Side-chain replacements in a minibinder against a DUF2383 domain-containing protein

The target is a DUF2383 domain-containing protein from Eubacteriales.

Target sequence: MLHDTELLQYVYKTTDMGCKGIQSVLDRAKSENLKSTLTQQQREYAKLRDEARAILESKREKPKGVSPVSKLSADMMTSLKMMTGRSDSKIAEMTIQGNQLGITKTAKHLNNYSGGDETVRSLTKKLLETEEANAKQLQRFL

Starting binder sequence: GLKAAVLKLIDTAKKIHELAGRSLDILNEYEKEVKALDEEKGQKRLKELAEKIFAEFMEAAFDFIQ

Structure prediction before any mutation:
Amino acid sequence: MLHDTELLQYVYKTTDMGCKGIQSVLDRAKSENLKSTLTQQQREYAKLRDEARAILESKREKPKGVSPVSKLSADMMTSLKMMTGRSDSKIAEMTIQGNQLGITKTAKHLNNYSGGDETVRSLTKKLLETEEANAKQLQRFL
Amino acid sequence: GLKAAVLKLIDTAKKIHELAGRSLDILNEYEKEVKALDEEKGQKRLKELAEKIFAEFMEAAFDFIQ
């Protein structure tokens, strides 16, 4: 079962990873429509990340970053670039894969949350809805 | 070439698996297969393995941030 801080740290980490994951593929996107879509999705993740950070700080908690994952994600993307070239379809495919894993983890966190803080629950529900919508938006680029 | 690129993917995936506390067994199996494949004749399989390695990387990344 999860408490308020554990859920908030999850939201902060996963949205931070989402921002950085999108940043790692933006320069490879060819279509202006895909670039615009990814930019909007990155802004949505940044907003949720900043909300989670603000709540953590109001509770005197330090947001826990994803620095080791971010660095390895950049290395993974660099290696994949060397193999695949530029493909909007591949970018959409990889991004949807991340969204689906995020949807699963976010739903599990909501189901396991035992705290009574409705603000934290509502923020996490917004994240789930965002992940679902974002995966759906990317389908037309496959 | 393509084998070197896939081996680099494996190295990166192993690092995230260590961070997440996940076994390296599946990645070690992929590494053995990659090393045995012919670069020209095995291109399709090498690309399939790259996709599997990326999937393993993603799962480990999400395990780490839980």

All structures and binding outcomes described here are computed predictions, and none comes from an experiment.

What happens when the starting binder takes L9F+F64L? The variant is predicted to bind worse, so the start remains the current lead. On the binder's first helix, F9 meets the same target residues as the leucine did: M76, S79, L80 and M83. On its third helix, L64 still touches target V69. Elsewhere, binder I65 gains target Y10, while binder I16 and E59 lose target V69 and L101, respectively. With both replacements made together, neither can take the blame alone.

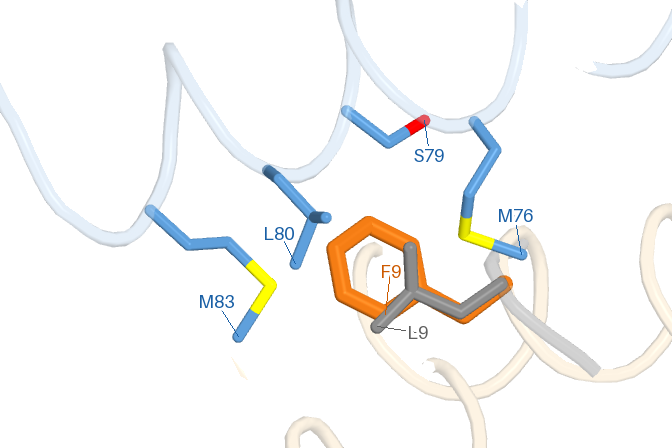
Binder L9F is shown beside target M76, S79, L80 and M83, with the old side chain gray, the new one orange and the target's residues blue. Throughout, dashed lines are the polar contacts of just the one model drawn; only those that persist from model to model count as bonds in the text.

What if L9G removes that side chain altogether? Predicted binding stays about the same, and the replacement is not kept. Glycine only grazes target M76 and S79, and binder A5 loses target M83, though binder T12 picks up target D75. The leucine, for all the surface it covers, apparently adds little net benefit.

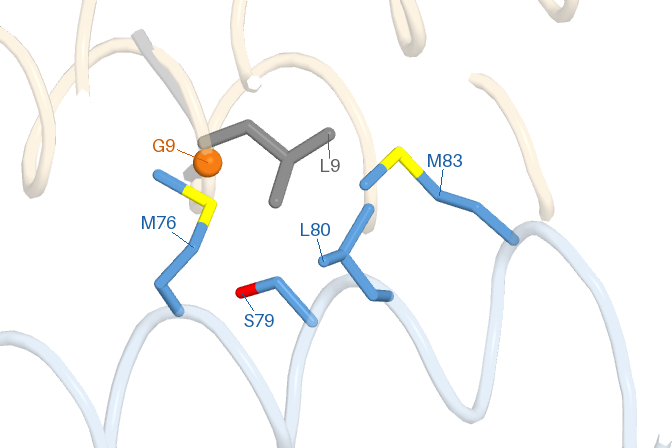
Binder L9G is shown with target M76, S79, L80 and M83.

How does I16M+Q66S fare? This pair is predicted to boost binding and becomes the current lead. M16, on the first helix, lies against target V69 and L72, as the isoleucine did. At the binder's C-terminal end, S66 gives up a backbone hydrogen bond with target H109 and only brushes the surface, while binder T12 gains target D75. A flexible, unbranched methionine may fit its hydrophobic neighbors more easily, but its share cannot be separated from the serine's.

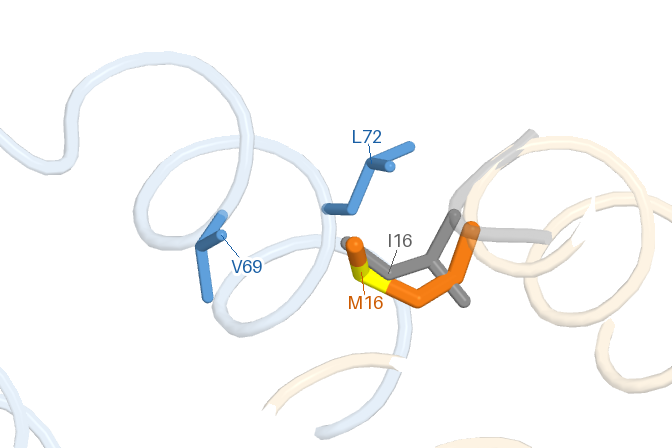
Binder I16M is shown with target V69 and L72.

Does F54L, on the third helix, make a difference? The calculation finds little, and the current lead stands. The phenylalanine reaches target M76, M77, L80, M94 and Q97, of which leucine keeps M76, L80 and M94. Binder M58 takes over the contact with Q97, and binder T12 loses target D75. A medium-sized hydrophobic side chain seems sufficient for this methionine-rich patch.

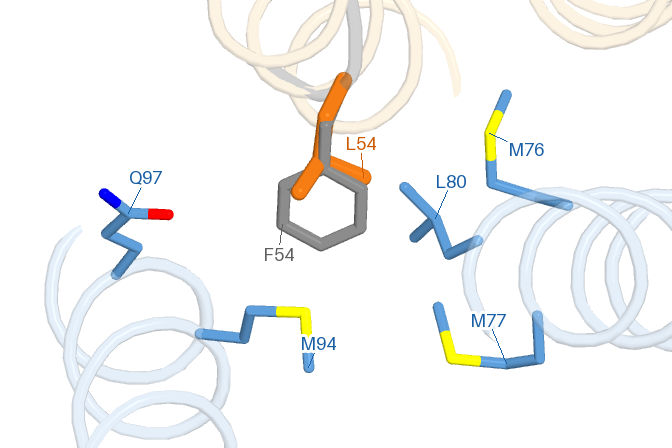
Binder F54L is shown among target M76, M77, L80, M94 and Q97.

What comes of L9F+T12K, both on the first helix? The variant is strongly disfavored by the calculation and is set aside. K12 forms a salt bridge with target D75 but abandons the threonine's contacts with target L72 and M76, and F9 loses target S79. An exposed charge pair may be poor payment for lost hydrophobic contact, although the phenylalanine may also contribute to the drop.

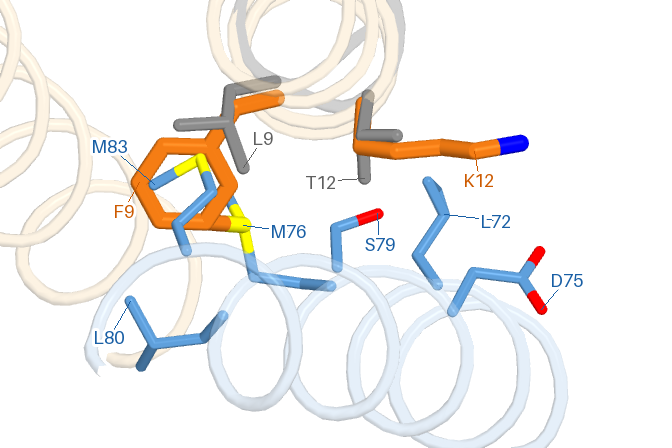
Binder L9F+T12K is shown with target L72, D75, M76, S79, L80 and M83.

And V6M+T12I, along the same helix? The computed result is essentially unchanged, so neither is carried forward. M6 touches target M83 as the valine did, and I12 keeps the threonine's partners, target L72, D75 and M76. Threonine and isoleucine both branch near the backbone, so shape may matter more here than the hydroxyl group.

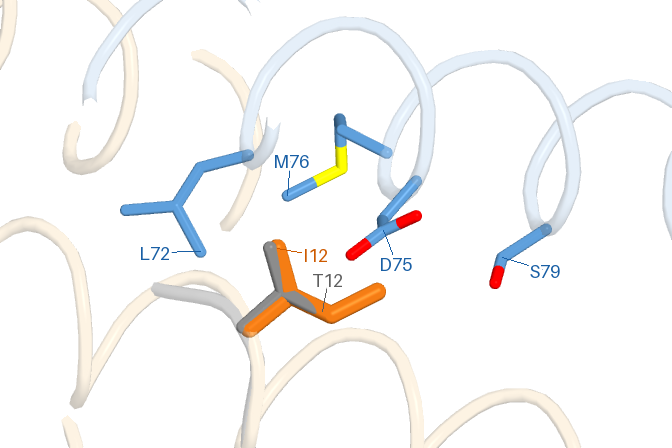
Binder T12I is shown with target L72, D75, M76 and S79.

What does F62Y+I65E do near the end of the third helix? It is predicted to destabilize the complex greatly, and the current lead is retained. Y62 keeps most of the phenylalanine's contacts and forms a hydrogen bond to the backbone of target G98, while binder M58 gains target L101. E65 stays beside target K13 and M17, but loses target T14 and a backbone hydrogen bond with K13. Placing polar groups where nonpolar ones sat plausibly costs more in lost hydration than the new bond returns, though the two effects are not separated.

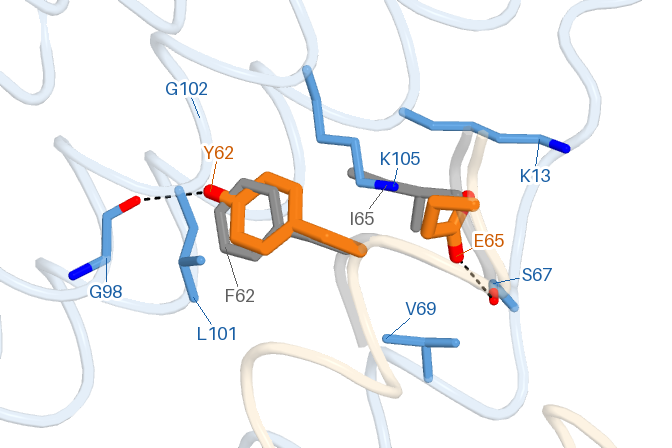
Binder F62Y+I65E is shown with target K13, S67, V69, G98, L101, G102 and K105.

Does it matter if K8N takes a charge off the first helix? The replacement is computed to be neutral and is left behind. Lysine and asparagine alike only skim target S79, so there is probably little interaction to gain or lose.

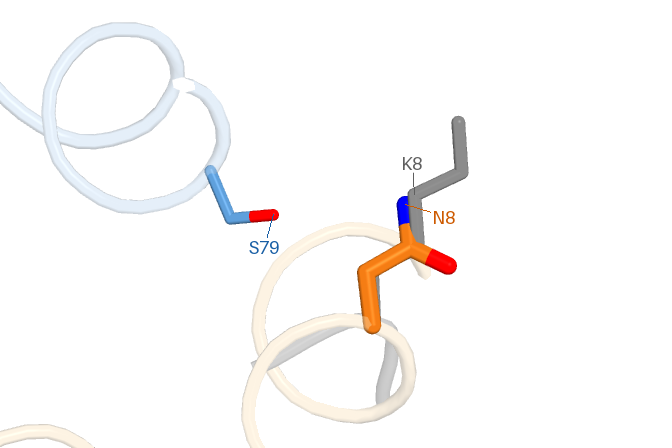
Binder K8N is shown near target S79.

How about L9F+F54V, which enlarges one side chain and shrinks another? The combination is computed to be unfavorable and is dropped. F9 keeps the leucine's partners, but V54 hardly reaches target M76 and M94 and loses the rest of the ring's contacts, while binder M58 gains target M94. Valine may be too short for this patch, yet with L9F also present the loss cannot be pinned on it.

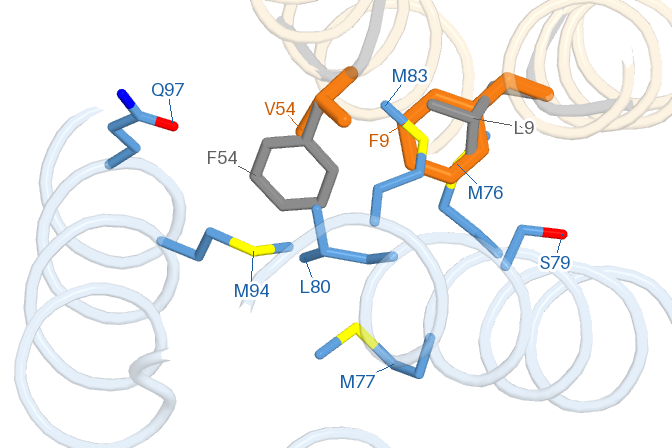
Binder L9F+F54V is shown with target M76, M77, S79, L80, M83, M94 and Q97.

What follows from L19I+A50Y? The pair is predicted to diminish binding, so the current lead stays. I19, on the first helix, keeps target P68 and adds L72. Y50, on the third, keeps target M83 and adds L80. These added contacts do not explain the result, and they show that touching more of the target is no guarantee of a better prediction.

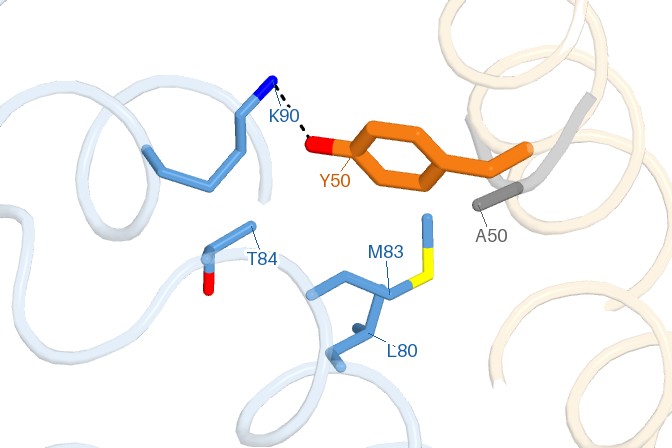
Binder A50Y is shown with target L80, M83, T84 and K90.

What if F54Y adds a hydroxyl to the ring? The variant is predicted to bind about as well as the current lead, which it does not displace. Tyrosine holds on to target M76, M77, L80 and M94 but loses Q97, and binder T12 loses target D75. As with leucine, covering the hydrophobic center of the patch appears to be enough.

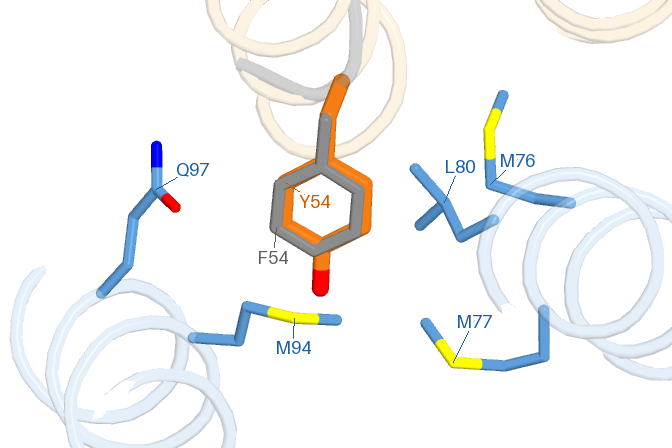
Binder F54Y is shown among target M76, M77, L80, M94 and Q97.

Is the answer different for A50T+F54Y? No, the calculation again shows no clear preference, and neither replacement is kept. T50 rests against target M83 as the alanine did, and Y54 covers target M76, L80 and M94. Binder L2 and V6 both lose target M83, which suggests that these contacts at the start of the first helix are dispensable.

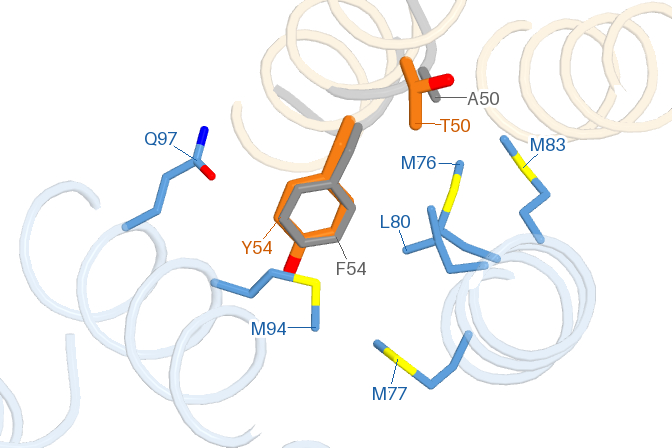
Binder A50T+F54Y is shown with target M76, M77, L80, M83, M94 and Q97.

How does the complex respond to F57M, one turn further along the third helix? The variant is predicted to bind far worse and is discarded. The phenylalanine spans target L72, S73 and M76, whereas methionine reaches only M76. Binder L9 also loses target M83, and binder F54 loses target M77. Since this replacement is made alone, the effect belongs to position 57, where a broad, rigid ring probably helps seat both binder helices.

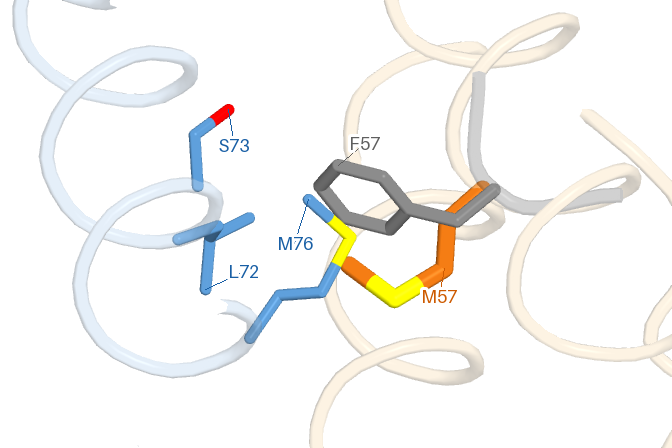
Binder F57M is shown with target L72, S73 and M76.

What does E59W bring on the same helix? It is disfavored by the calculation, and the glutamate stays. Tryptophan leans on target L101, which the glutamate scarcely reaches in the current lead, and binder E51 no longer sits close to the like charge of target E93. Both changes look helpful, so the contacts leave this outcome unexplained.

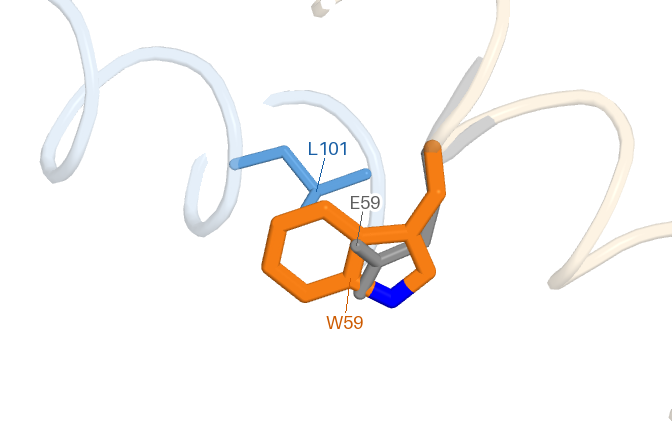
Binder E59W is shown beside target L101.

What does L9F do by itself? It is predicted to destabilize the complex and is not adopted. The ring meets the same target M76, S79, L80 and M83 as leucine, but binder F54 loses target M77. Because glycine is tolerated here, the likely trouble is rigid bulk disturbing the neighboring packing. L9F may therefore account for some or all of the loss in the earlier variants that carry it.

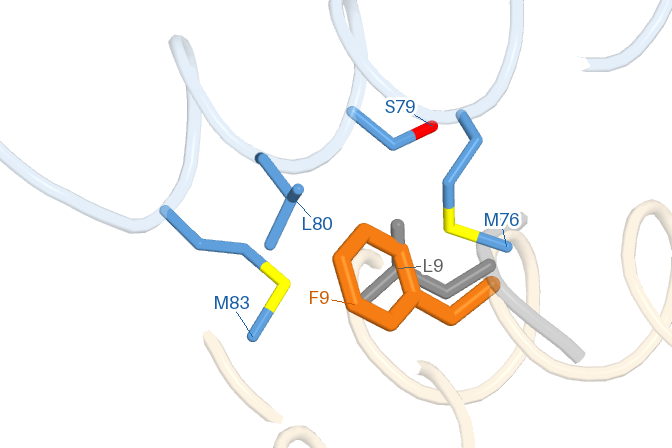
Binder L9F is shown with target M76, S79, L80 and M83.

And what of L9M at that position? This replacement is computed to be favorable, and it joins I16M+Q66S in the current lead. Methionine keeps target M76 and L80 while giving up close contact with S79 and M83, and binder T12 loses target D75. The contacts alone do not explain the gain. One reading that fits glycine, leucine, phenylalanine and methionine is that this site rewards hydrophobic contact but penalizes crowding, and a flexible chain strikes the best balance.

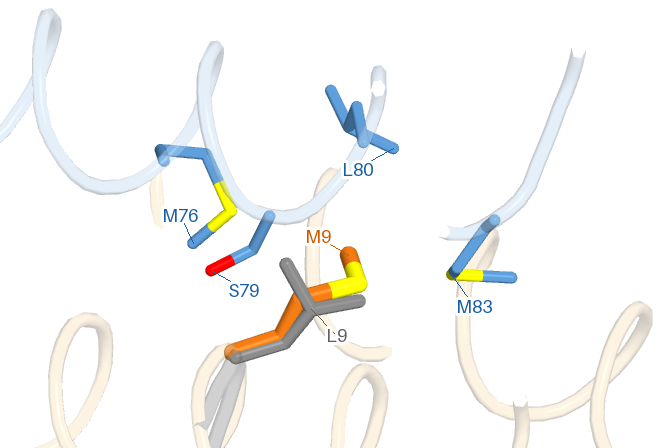
Binder L9M is shown with target M76, S79, L80 and M83.

Does F64Y, near the end of the third helix, shift the balance? Predicted binding holds level, so the phenylalanine remains. Either ring lies against target V69, and the added hydroxyl seems neither to find a partner nor to get in the way.

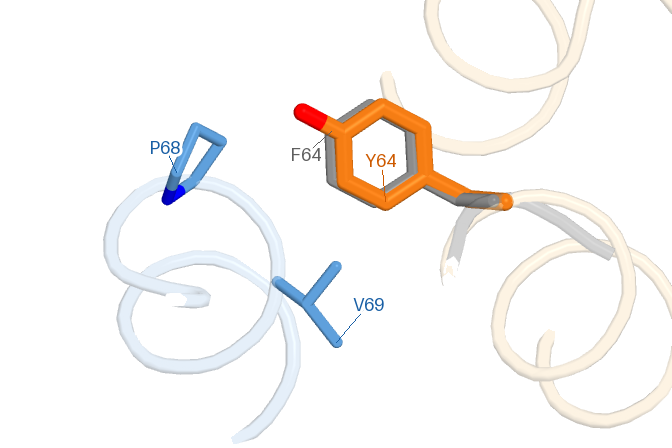
Binder F64Y is shown with target P68 and V69.

What happens when A61L puts a larger side chain on that helix? The calculation rates it about even with the current lead, and it is not carried forward. Leucine settles against target M17 and V69, which the alanine only brushes, and binder F64 gains target P68. However, binder F62 loses M17, so the variant may simply trade one contact for others of similar worth.

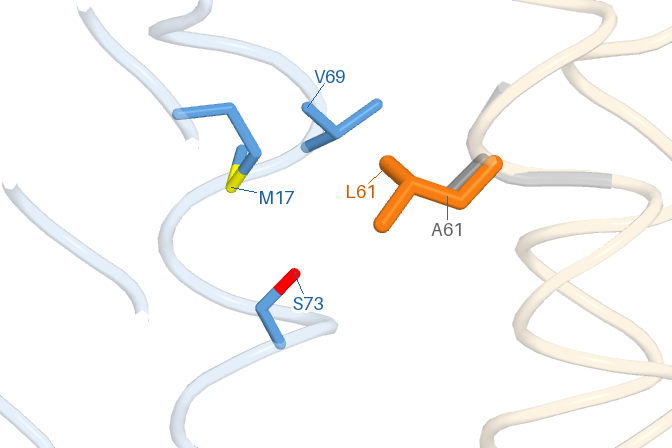
Binder A61L is shown with target M17, V69 and S73.

How does F62Q fare next door? It is predicted to diminish binding, and the current lead is unchanged. Glutamine keeps target L101 and K105 but loses M17, G98 and G102. Those glycines leave a shallow space on the target helix, which a flat, nonpolar ring probably fills better than a slender polar side chain.

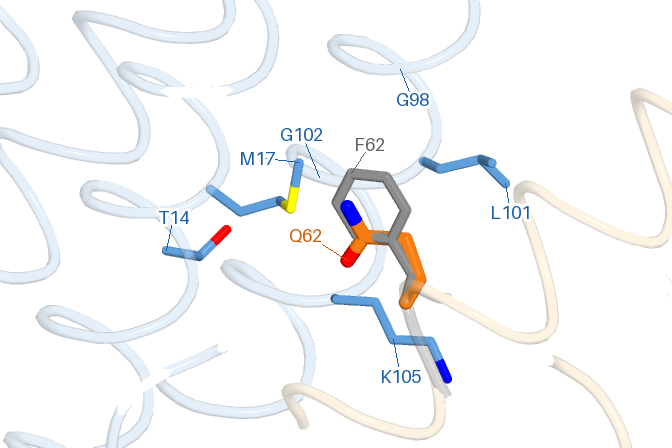
Binder F62Q is shown with target T14, M17, G98, L101, G102 and K105.

The best design overall carries L9M+I16M+Q66S and is predicted to bind far better than the start.

Final binder sequence: GLKAAVLKMIDTAKKMHELAGRSLDILNEYEKEVKALDEEKGQKRLKELAEKIFAEFMEAAFDFIS

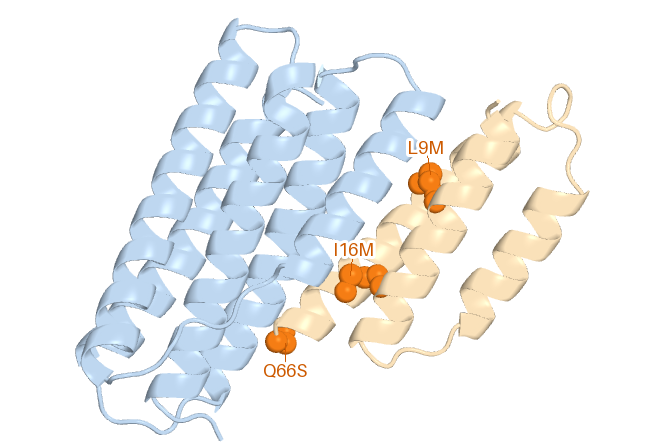
The whole final complex is shown with the target pale blue, the binder pale orange and the side chains from L9M+I16M+Q66S as orange spheres.

What, then, does this target want from a binder? The predictions favor a largely hydrophobic face, built from the first and third helices and laid against the target's methionine-rich surface. The clearest preferences are for phenylalanine at binder position 57, over target L72, S73 and M76, and at position 62, over target M17, G98 and G102. Binder position 54 accepts phenylalanine, tyrosine or leucine, all of which cover target M76, L80 and M94. Methionine is favored at binder position 9 and, when paired with S66, at position 16. Binder position 12 accommodates threonine or isoleucine, and position 64 either aromatic ring tried. Salt bridges from binder E51 and D63 to target K90 and K105, respectively, persist in the model, though no variant tests their worth.

The predictions argue against phenylalanine at binder position 9, methionine at 57, tryptophan at 59 and glutamine at 62. They also counsel caution, from paired replacements only, about charges at binder positions 12 and 65, tyrosine at 62 and the combination L19I+A50Y. Throughout, the calculations appear to favor nonpolar side chains that fit the available space over added bulk or a new polar bond bought at the expense of packing.